Mutating a minibinder against a thioredoxin family protein

The surface this binder covers is a patch of loops and short helical stretches, where tryptophans and a proline lie among many arginines. It belongs to a thioredoxin family protein from a Rhodocyclaceae bacterium. No experiment stands behind the structures or binding outcomes described here; all are computed predictions.

The target sequence is: MTTDYTPDAIDQALIDAAAGPLLLDFGTNWCGWCRSARPLVDEIVAAHPLLRHVRIEDGPGRRLGRRYRVRHWPTLVLLSGGEERARVVRPGARDDLAPLLAHLDSQPE

The starting binder, 84 residues long, is: SLRKEIEEAEKGVKRMERAFRKALKKLNQNEEEDLEELFFIEDAGKLSKKKKEKLKEDLIEDLEEKRKEQYDFLRMLERKFAQQ

Predicted complex (target, then binder):
Amino acid sequence: MTTDYTPDAIDQALIDAAAGPLLLDFGTNWCGWCRSARPLVDEIVAAHPLLRHVRIEDGPGRRLGRRYRVRHWPTLVLLSGGEERARVVRPGARDDLAPLLAHLDSQPE
Amino acid sequence: SLRKEIEEAEKGVKRMERAFRKALKKLNQNEEEDLEELFFIEDAGKLSKKKKEKLKEDLIEDLEEKRKEQYDFLRMLERKFAQQ
């Protein structure tokens, strides 16, 4: 089961308060590249139970996409302790997600 | 099916164009309230002319790149369909 992109999925206060790893997934439900990346991302999320994954709708006038300087859809931003640890743009294959996995697989439970 | 994927991508492009056209119209009208909404600014009147121009330029560039990427996706699907 996958979540949809929504504009109110999370706010900056909740991002700042997050205790564990948090994957911000910026895009839109109608974006073809976003839909193509969905199975790759969902596989990683399912493999890391402590990872919180939030799909955030982006577009003109969207605060979080602007805050995290999202230039492409989808853009995946991995946060830990409120700090950006890795970023992946428009993954087309599992290998493109390696920067996220490098961080996630090095984290203590 | 590939036909279904093309139809979905076409619907997505139409949604994108509507949303982008609305945002670009607001930038062209240059109303302070619209700029405050688009950029999450409390008082656009206090921004210098140069800062306003930079914000607009950045958003236009951002929208054009995203627009290009969505059309690239659609054209990729159409090419695959034509090769069947």

One part of the target patch runs from Trp30 to Ser36, another from Asp58 through Pro60 to Arg66, and a third from Val70 to Trp73, with Arg90 nearby. The binder's first helix lies against target Trp30, Pro60 and Trp73. Its second helix and the following loop meet the stretch around Pro60, and its third helix reaches all three parts. Every mutation is in the binder, and each variant is built on the running best.

In the variant with Ala23→Thr, Phe40→Leu and Glu69→Asp, predicted recognition of the target is improved over the starting design. In the first helix, Thr23 only grazes target Pro60, where alanine rested against it. In the loop, Leu40 keeps target Gly61 and Arg63 and trades Arg62 for Arg66. In the third helix, the shorter Asp69 stops pressing on target His72 but preserves the hydrogen bond to it, a backbone hydrogen bond to Trp33 and the salt bridge with Arg90. No single mutation can take the credit, and all three carry forward as the running best.

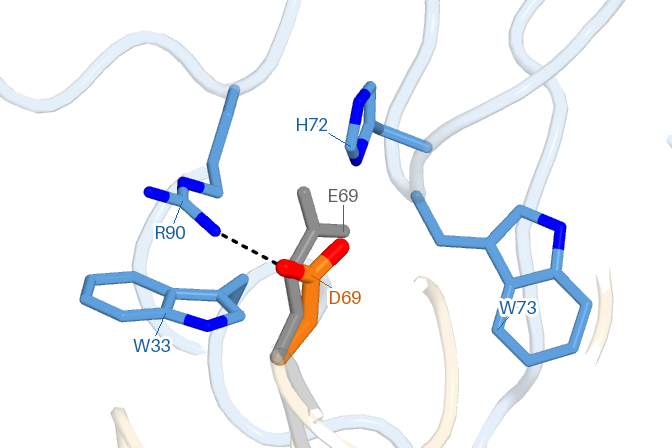
Glu69→Asp is shown with the old side chain in gray, the new one in orange, and target Trp33, His72, Trp73 and Arg90 in blue. Here and below, any dashes link polar atoms that lie close in one sampled model; a bond that most other predictions lack is treated as absent in the text.

Summed up briefly, the prediction for Arg15→Gly, Asp69→Lys and Gln70→Arg is far worse. Glycine in the first helix loses target Trp30, and Lys69 holds none of the aspartate's partners. The binder adopts a different pose, in which Arg70 leaves target Trp30 and Cys31 and hydrogen-bonds to His72 and the Arg71 backbone, close to Arg90. Replacing attraction to that arginine with repulsion is a plausible cost, though the mutations are not separated.

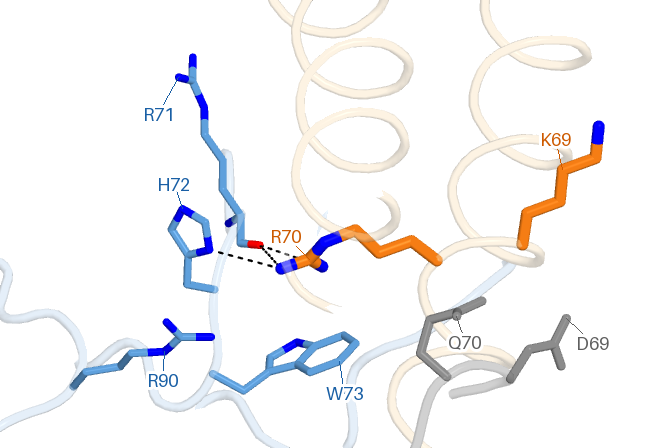
Gln70→Arg and Asp69→Lys appear with target Arg71, His72, Trp73 and Arg90, with the old binder laid onto the new pose.

Gln70→Ile makes predicted binding much weaker. The glutamine, in the third helix, lies against target Trp30 and Cys31, whereas the isoleucine variant cannot be placed reliably on the target. This spot may need a slender, neutral, polar side chain, which neither branched isoleucine nor the earlier arginine supplies.

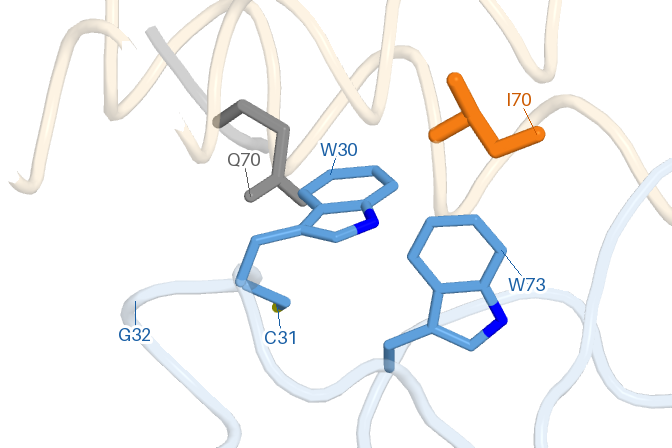
Gln70→Ile is laid onto the earlier design's pose beside target Trp30, Cys31, Gly32 and Trp73.

For modelled binding, Leu40→Trp is largely inconsequential. Leucine touches target Gly61, Arg63 and Arg66, while tryptophan keeps Arg63 and hydrogen-bonds to the Gly61 backbone. Binder Thr23 also settles against target Pro60. The loop position seems to have room for a large ring without profiting from it, and leucine stays.

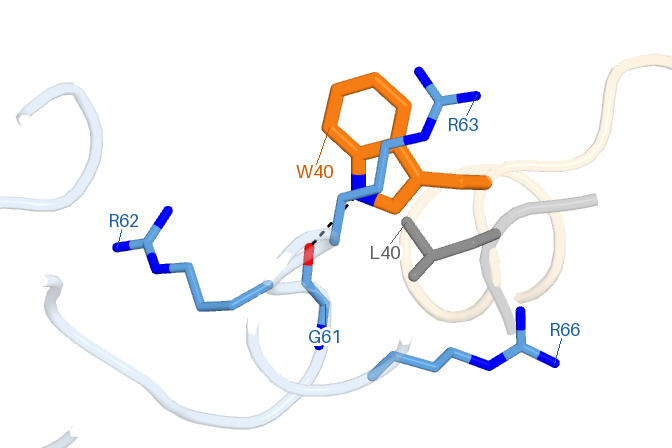
Leu40→Trp is shown with target Gly61, Arg62, Arg63 and Arg66.

The Phe73→Val variant shows far poorer predicted binding. From the third helix, the phenylalanine ring covers target Gly32, Trp33 and Ser36, and with valine no dependable binding arrangement emerges. Valine is probably too short to span that surface, and it is also less favorable in a helix.

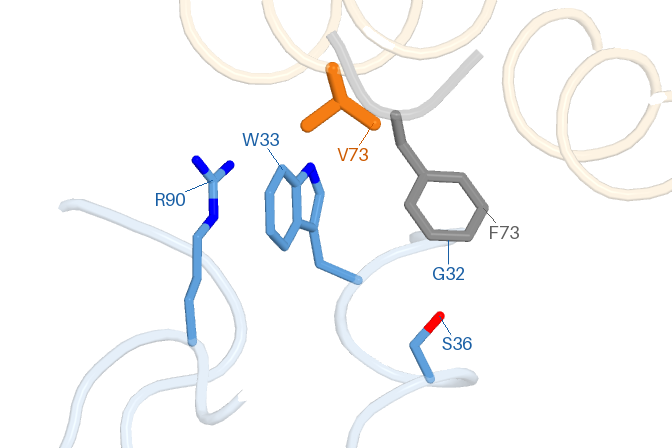
Phe73→Val is shown with target Gly32, Trp33, Ser36 and Arg90.

Set against the running best, the combination of Glu37→Arg, Phe39→Leu and Glu65→Gln is predicted to underperform by a wide margin. The original contacts are light: Glu37 and Phe39 in the second helix brush target Gly61 and Arg66 respectively, and Glu65 in the third brushes His72. They do little to explain why the variant has no trustworthy placement. One possibility is charge, since removing two acids and adding an arginine should suit an arginine-rich surface poorly.

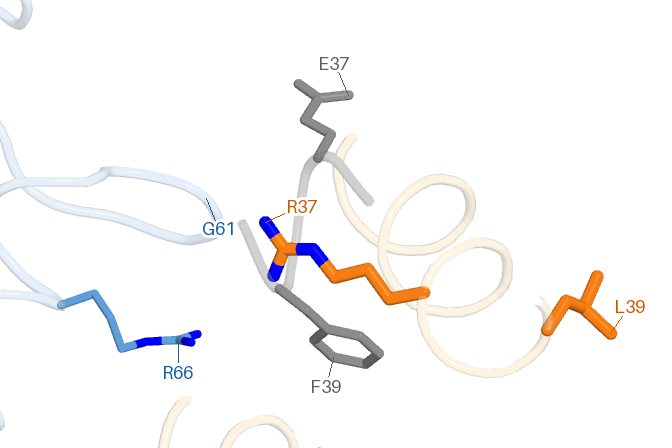
Phe39→Leu and Glu37→Arg are laid onto the earlier design's pose near target Gly61 and Arg66.

In the Leu40→Gln variant, predicted recognition is about equal to that of the running best. Glutamine gives up target Arg66 but still lies against Gly61 and Arg63, adding hydrogen bonds to the Gly61 backbone and to Arg63. Polar contacts apparently can stand in for nonpolar ones in this loop. Leucine is retained.

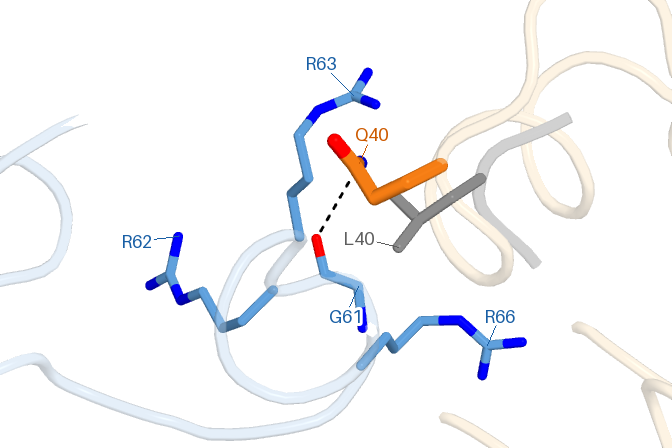
Leu40→Gln is shown with target Gly61, Arg62, Arg63 and Arg66.

For Glu61→Asp, Glu65→Gln and Lys66→Arg, the computed verdict is much worse. All sit in the third helix, where Glu61 only skims target Arg71 and Glu65 skims His72. Binder Lys66 does more, forming a salt bridge with target Asp58, hydrogen-bonding to the Val70 backbone and lying along Arg71 and Trp73. The variant's position on the target is uncertain. Arginine's broad tip may not fit where lysine does, although the other mutations could also be responsible.

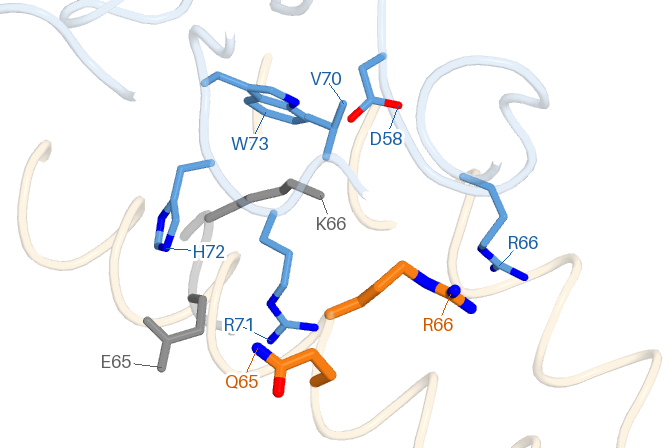
Lys66→Arg and Glu65→Gln are laid onto the earlier design's pose among target Asp58, Arg66, Val70, Arg71, His72 and Trp73.

Arg15→Glu makes predicted binding stronger. Both side chains rest on target Trp30 from the first helix, so the contact changes lie elsewhere. Binder Leu59 gains target Pro60, and binder Gln70 gains a hydrogen bond to the Gly32 backbone. Binder Lys66 moves its hydrogen bond from the target's Val70 backbone to that of Arg71 and loses its salt bridge with Asp58, while binder Met16 loses a contact with Trp73. The charge reversal may suit the target's many arginines and let the interface resettle. Glu15 carries forward in the new running best.

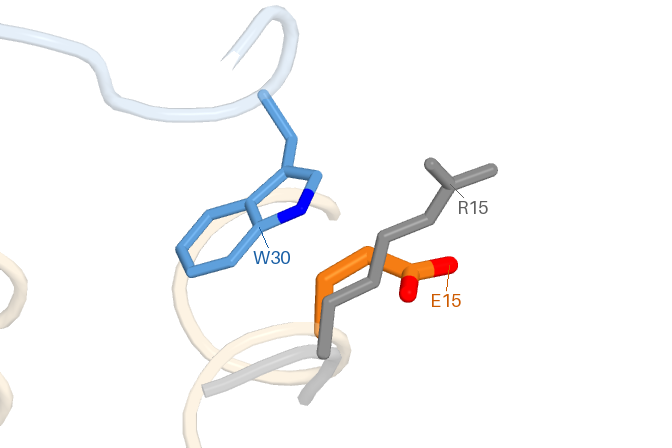
Arg15→Glu is shown beside target Trp30.

For expected binding, the set Glu8→Asn, Leu40→Phe and Leu55→Val is very harmful. Position 8 in the first helix only grazes target Arg35 either way, and position 55 in the third has no lasting contact. The restored Phe40 takes target Arg62 in place of Arg66. Binder Met16 regains target Trp73, Phe39 meets Arg66 and Lys66 recovers Asp58, but the contacts gained with Glu15 all disappear. Bulk at position 40 is an unconvincing cause, given the tryptophan result, and the contacts do not clearly explain so large a drop.

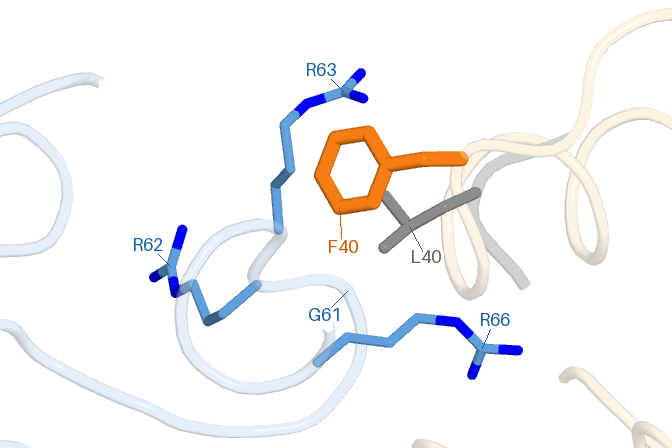
Leu40→Phe is shown with target Gly61, Arg62, Arg63 and Arg66.

The variant with Glu37→Val, Asp62→Leu and Leu63→Val shows much poorer modelled binding. Beforehand, Glu37 lightly touches target Gly61, while in the third helix Asp62 brushes target Val70 and Arg71 and Leu63 sits against Pro60. Afterward, no reliable complex is found. Shortening Leu63 may loosen the cover over the proline, and two acids are again lost, but these effects cannot be told apart.

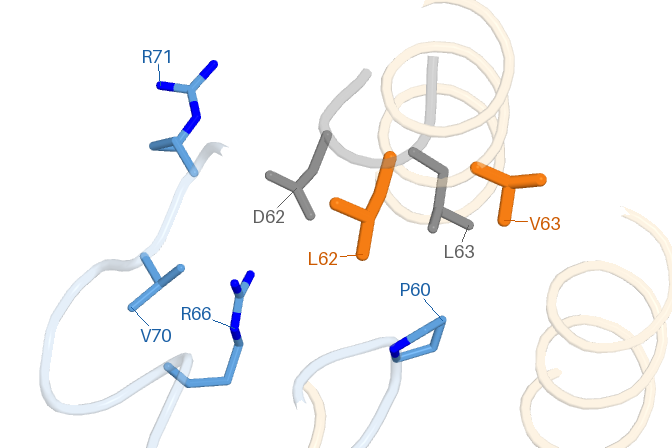
Asp62→Leu and Leu63→Val are shown with target Pro60, Arg66, Val70 and Arg71.

With Leu59→Val, Lys66→Trp and Asp69→Tyr, the design is predicted to fall far behind the running best. These third-helix residues had distinct jobs: Leu59 touched target Pro60, Lys66 engaged Arg71 and Trp73, and Asp69 bonded to Trp33, His72 and Arg90. The variant has no convincing docked position. Large aromatic rings probably crowd these sites, and tyrosine cannot replace the salt bridge.

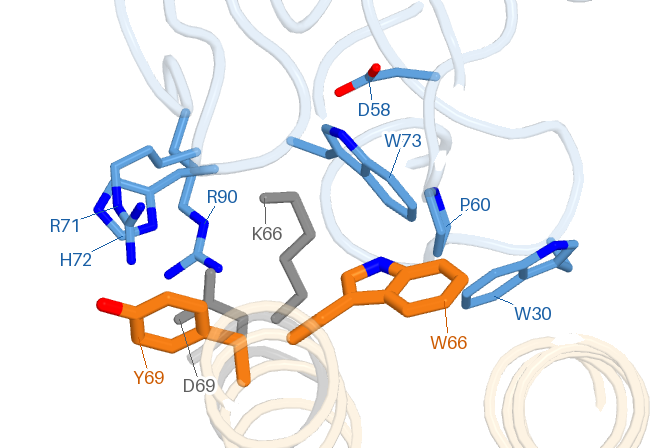
Lys66→Trp and Asp69→Tyr are shown with target Trp30, Asp58, Pro60, Arg71, His72, Trp73 and Arg90.

In the variant with Leu59→Val alone, computed recognition roughly equals that of the running best. The shorter valine loses target Pro60, while binder Glu65 gains a salt bridge with target Arg71. This suggests that the preceding loss owes more to the mutations at binder positions 66 and 69. Leu59 stays.

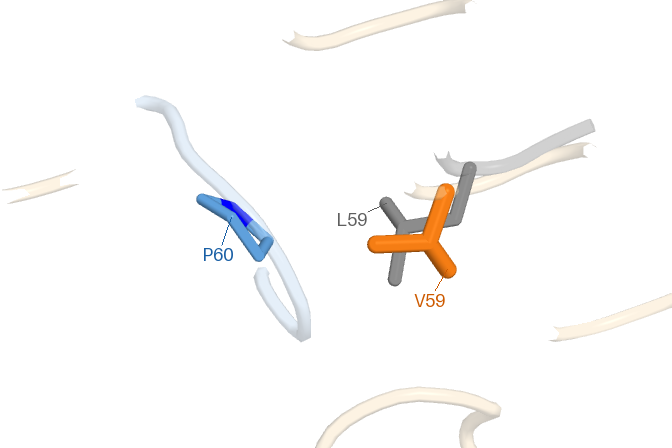
Leu59→Val is shown beside target Pro60.

In a word, the prediction for Leu55→Gln is neutral. Neither side chain keeps steady contact with the target, which may be why a polar replacement matters so little. Binder Phe20 picks up target Trp30 without a clear benefit, and the running best is unchanged.

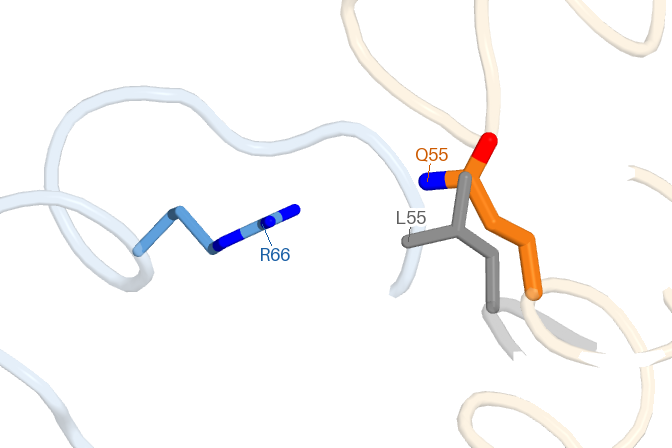
Leu55→Gln is shown with target Arg66.

Together, Met16→Val, Lys66→Met and Phe73→Ile make predicted binding much weaker. In the first helix, Val16 leaves target Trp30 and only grazes Pro60, while Ile73 scarcely reaches target Trp33 and Arg90. Met66 nestles among target Gly59, Pro60, Arg66, Arg71 and Trp73 but lacks lysine's hydrogen bond. The pose shifts, bringing binder Ala19 onto target Pro60 in place of Leu38, moving Leu40 from target Gly61 toward Leu64 and Arg67, and taking Glu15 off Trp30. The new contacts apparently do not compensate, and the result is consistent with the earlier loss of the Phe73 ring.

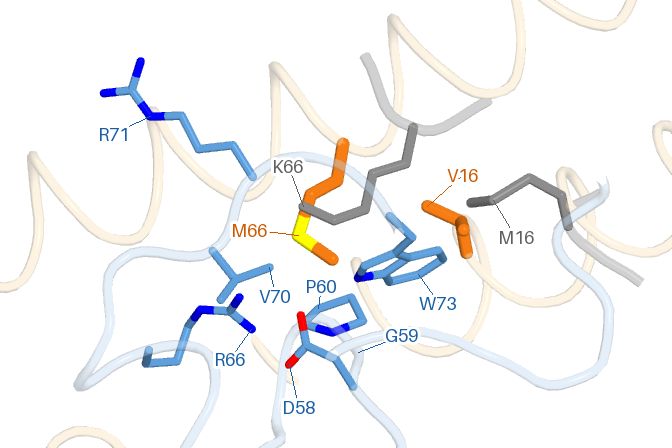
Lys66→Met and Met16→Val are shown with target Asp58, Gly59, Pro60, Arg66, Val70, Arg71 and Trp73.

For modelled binding, Glu37→Gln is very harmful. The glutamate's faint contact with target Gly61 vanishes, binder Leu38 and Leu40 lose target Pro60 and Gly61 respectively, and binder Lys66 loses its hydrogen bond to the Arg71 backbone. Glutamine is nearly the same size but uncharged, so longer-range attraction to the target's arginines may be what matters. That would fit the variants carrying arginine or valine here, though both had other mutations.

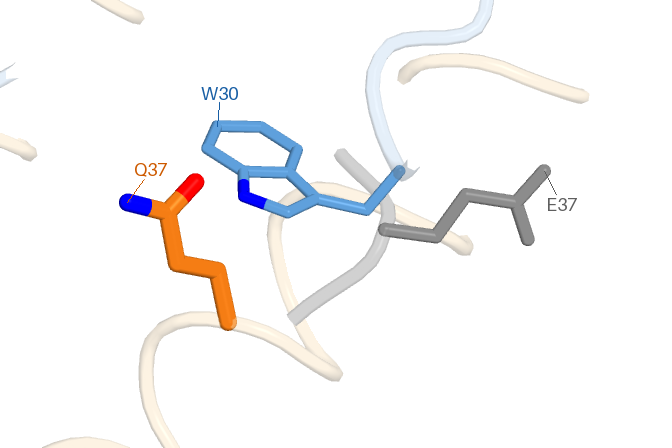
Glu37→Gln is shown with target Trp30, with the old binder laid onto the new pose.

The best design overall carries Arg15→Glu, Ala23→Thr, Phe40→Leu and Glu69→Asp. It is predicted to bind better than the start, and its interface is modelled with confidence.

Its sequence is: SLRKEIEEAEKGVKEMERAFRKTLKKLNQNEEEDLEELFLIEDAGKLSKKKKEKLKEDLIEDLEEKRKDQYDFLRMLERKFAQQ

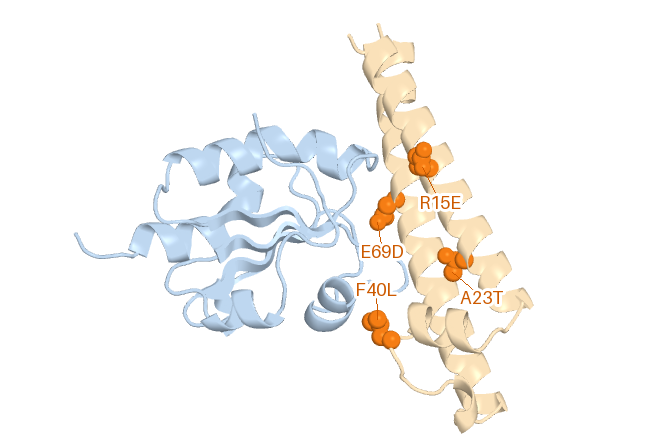
The whole final complex is shown with the target in pale blue, the binder in pale orange, and side chains that differ from the start as orange spheres.

The predictions favor a binder whose third helix fits closely against the target's Trp30 to Ser36 stretch. Single mutations support an aromatic ring at binder position 73 and glutamine at 70, and argue against short, branched replacements. With less certainty, because the evidence comes from combined mutations, they favor Asp69 facing target His72 and Arg90, Lys66 beside target Arg71 and Trp73, Met16 on target Trp30, and Leu63 on target Pro60.

They also favor glutamate at binder positions 15 and 37, even though the latter hardly touches the target. Binder position 40 accepts leucine, glutamine or tryptophan, and positions 55 and 59 tolerate glutamine and valine respectively. The changes to avoid, on these predictions, are removing the charge at 37, placing positive groups near target Arg90, and trimming or crowding the third-helix side chains at 66, 69, 70 and 73.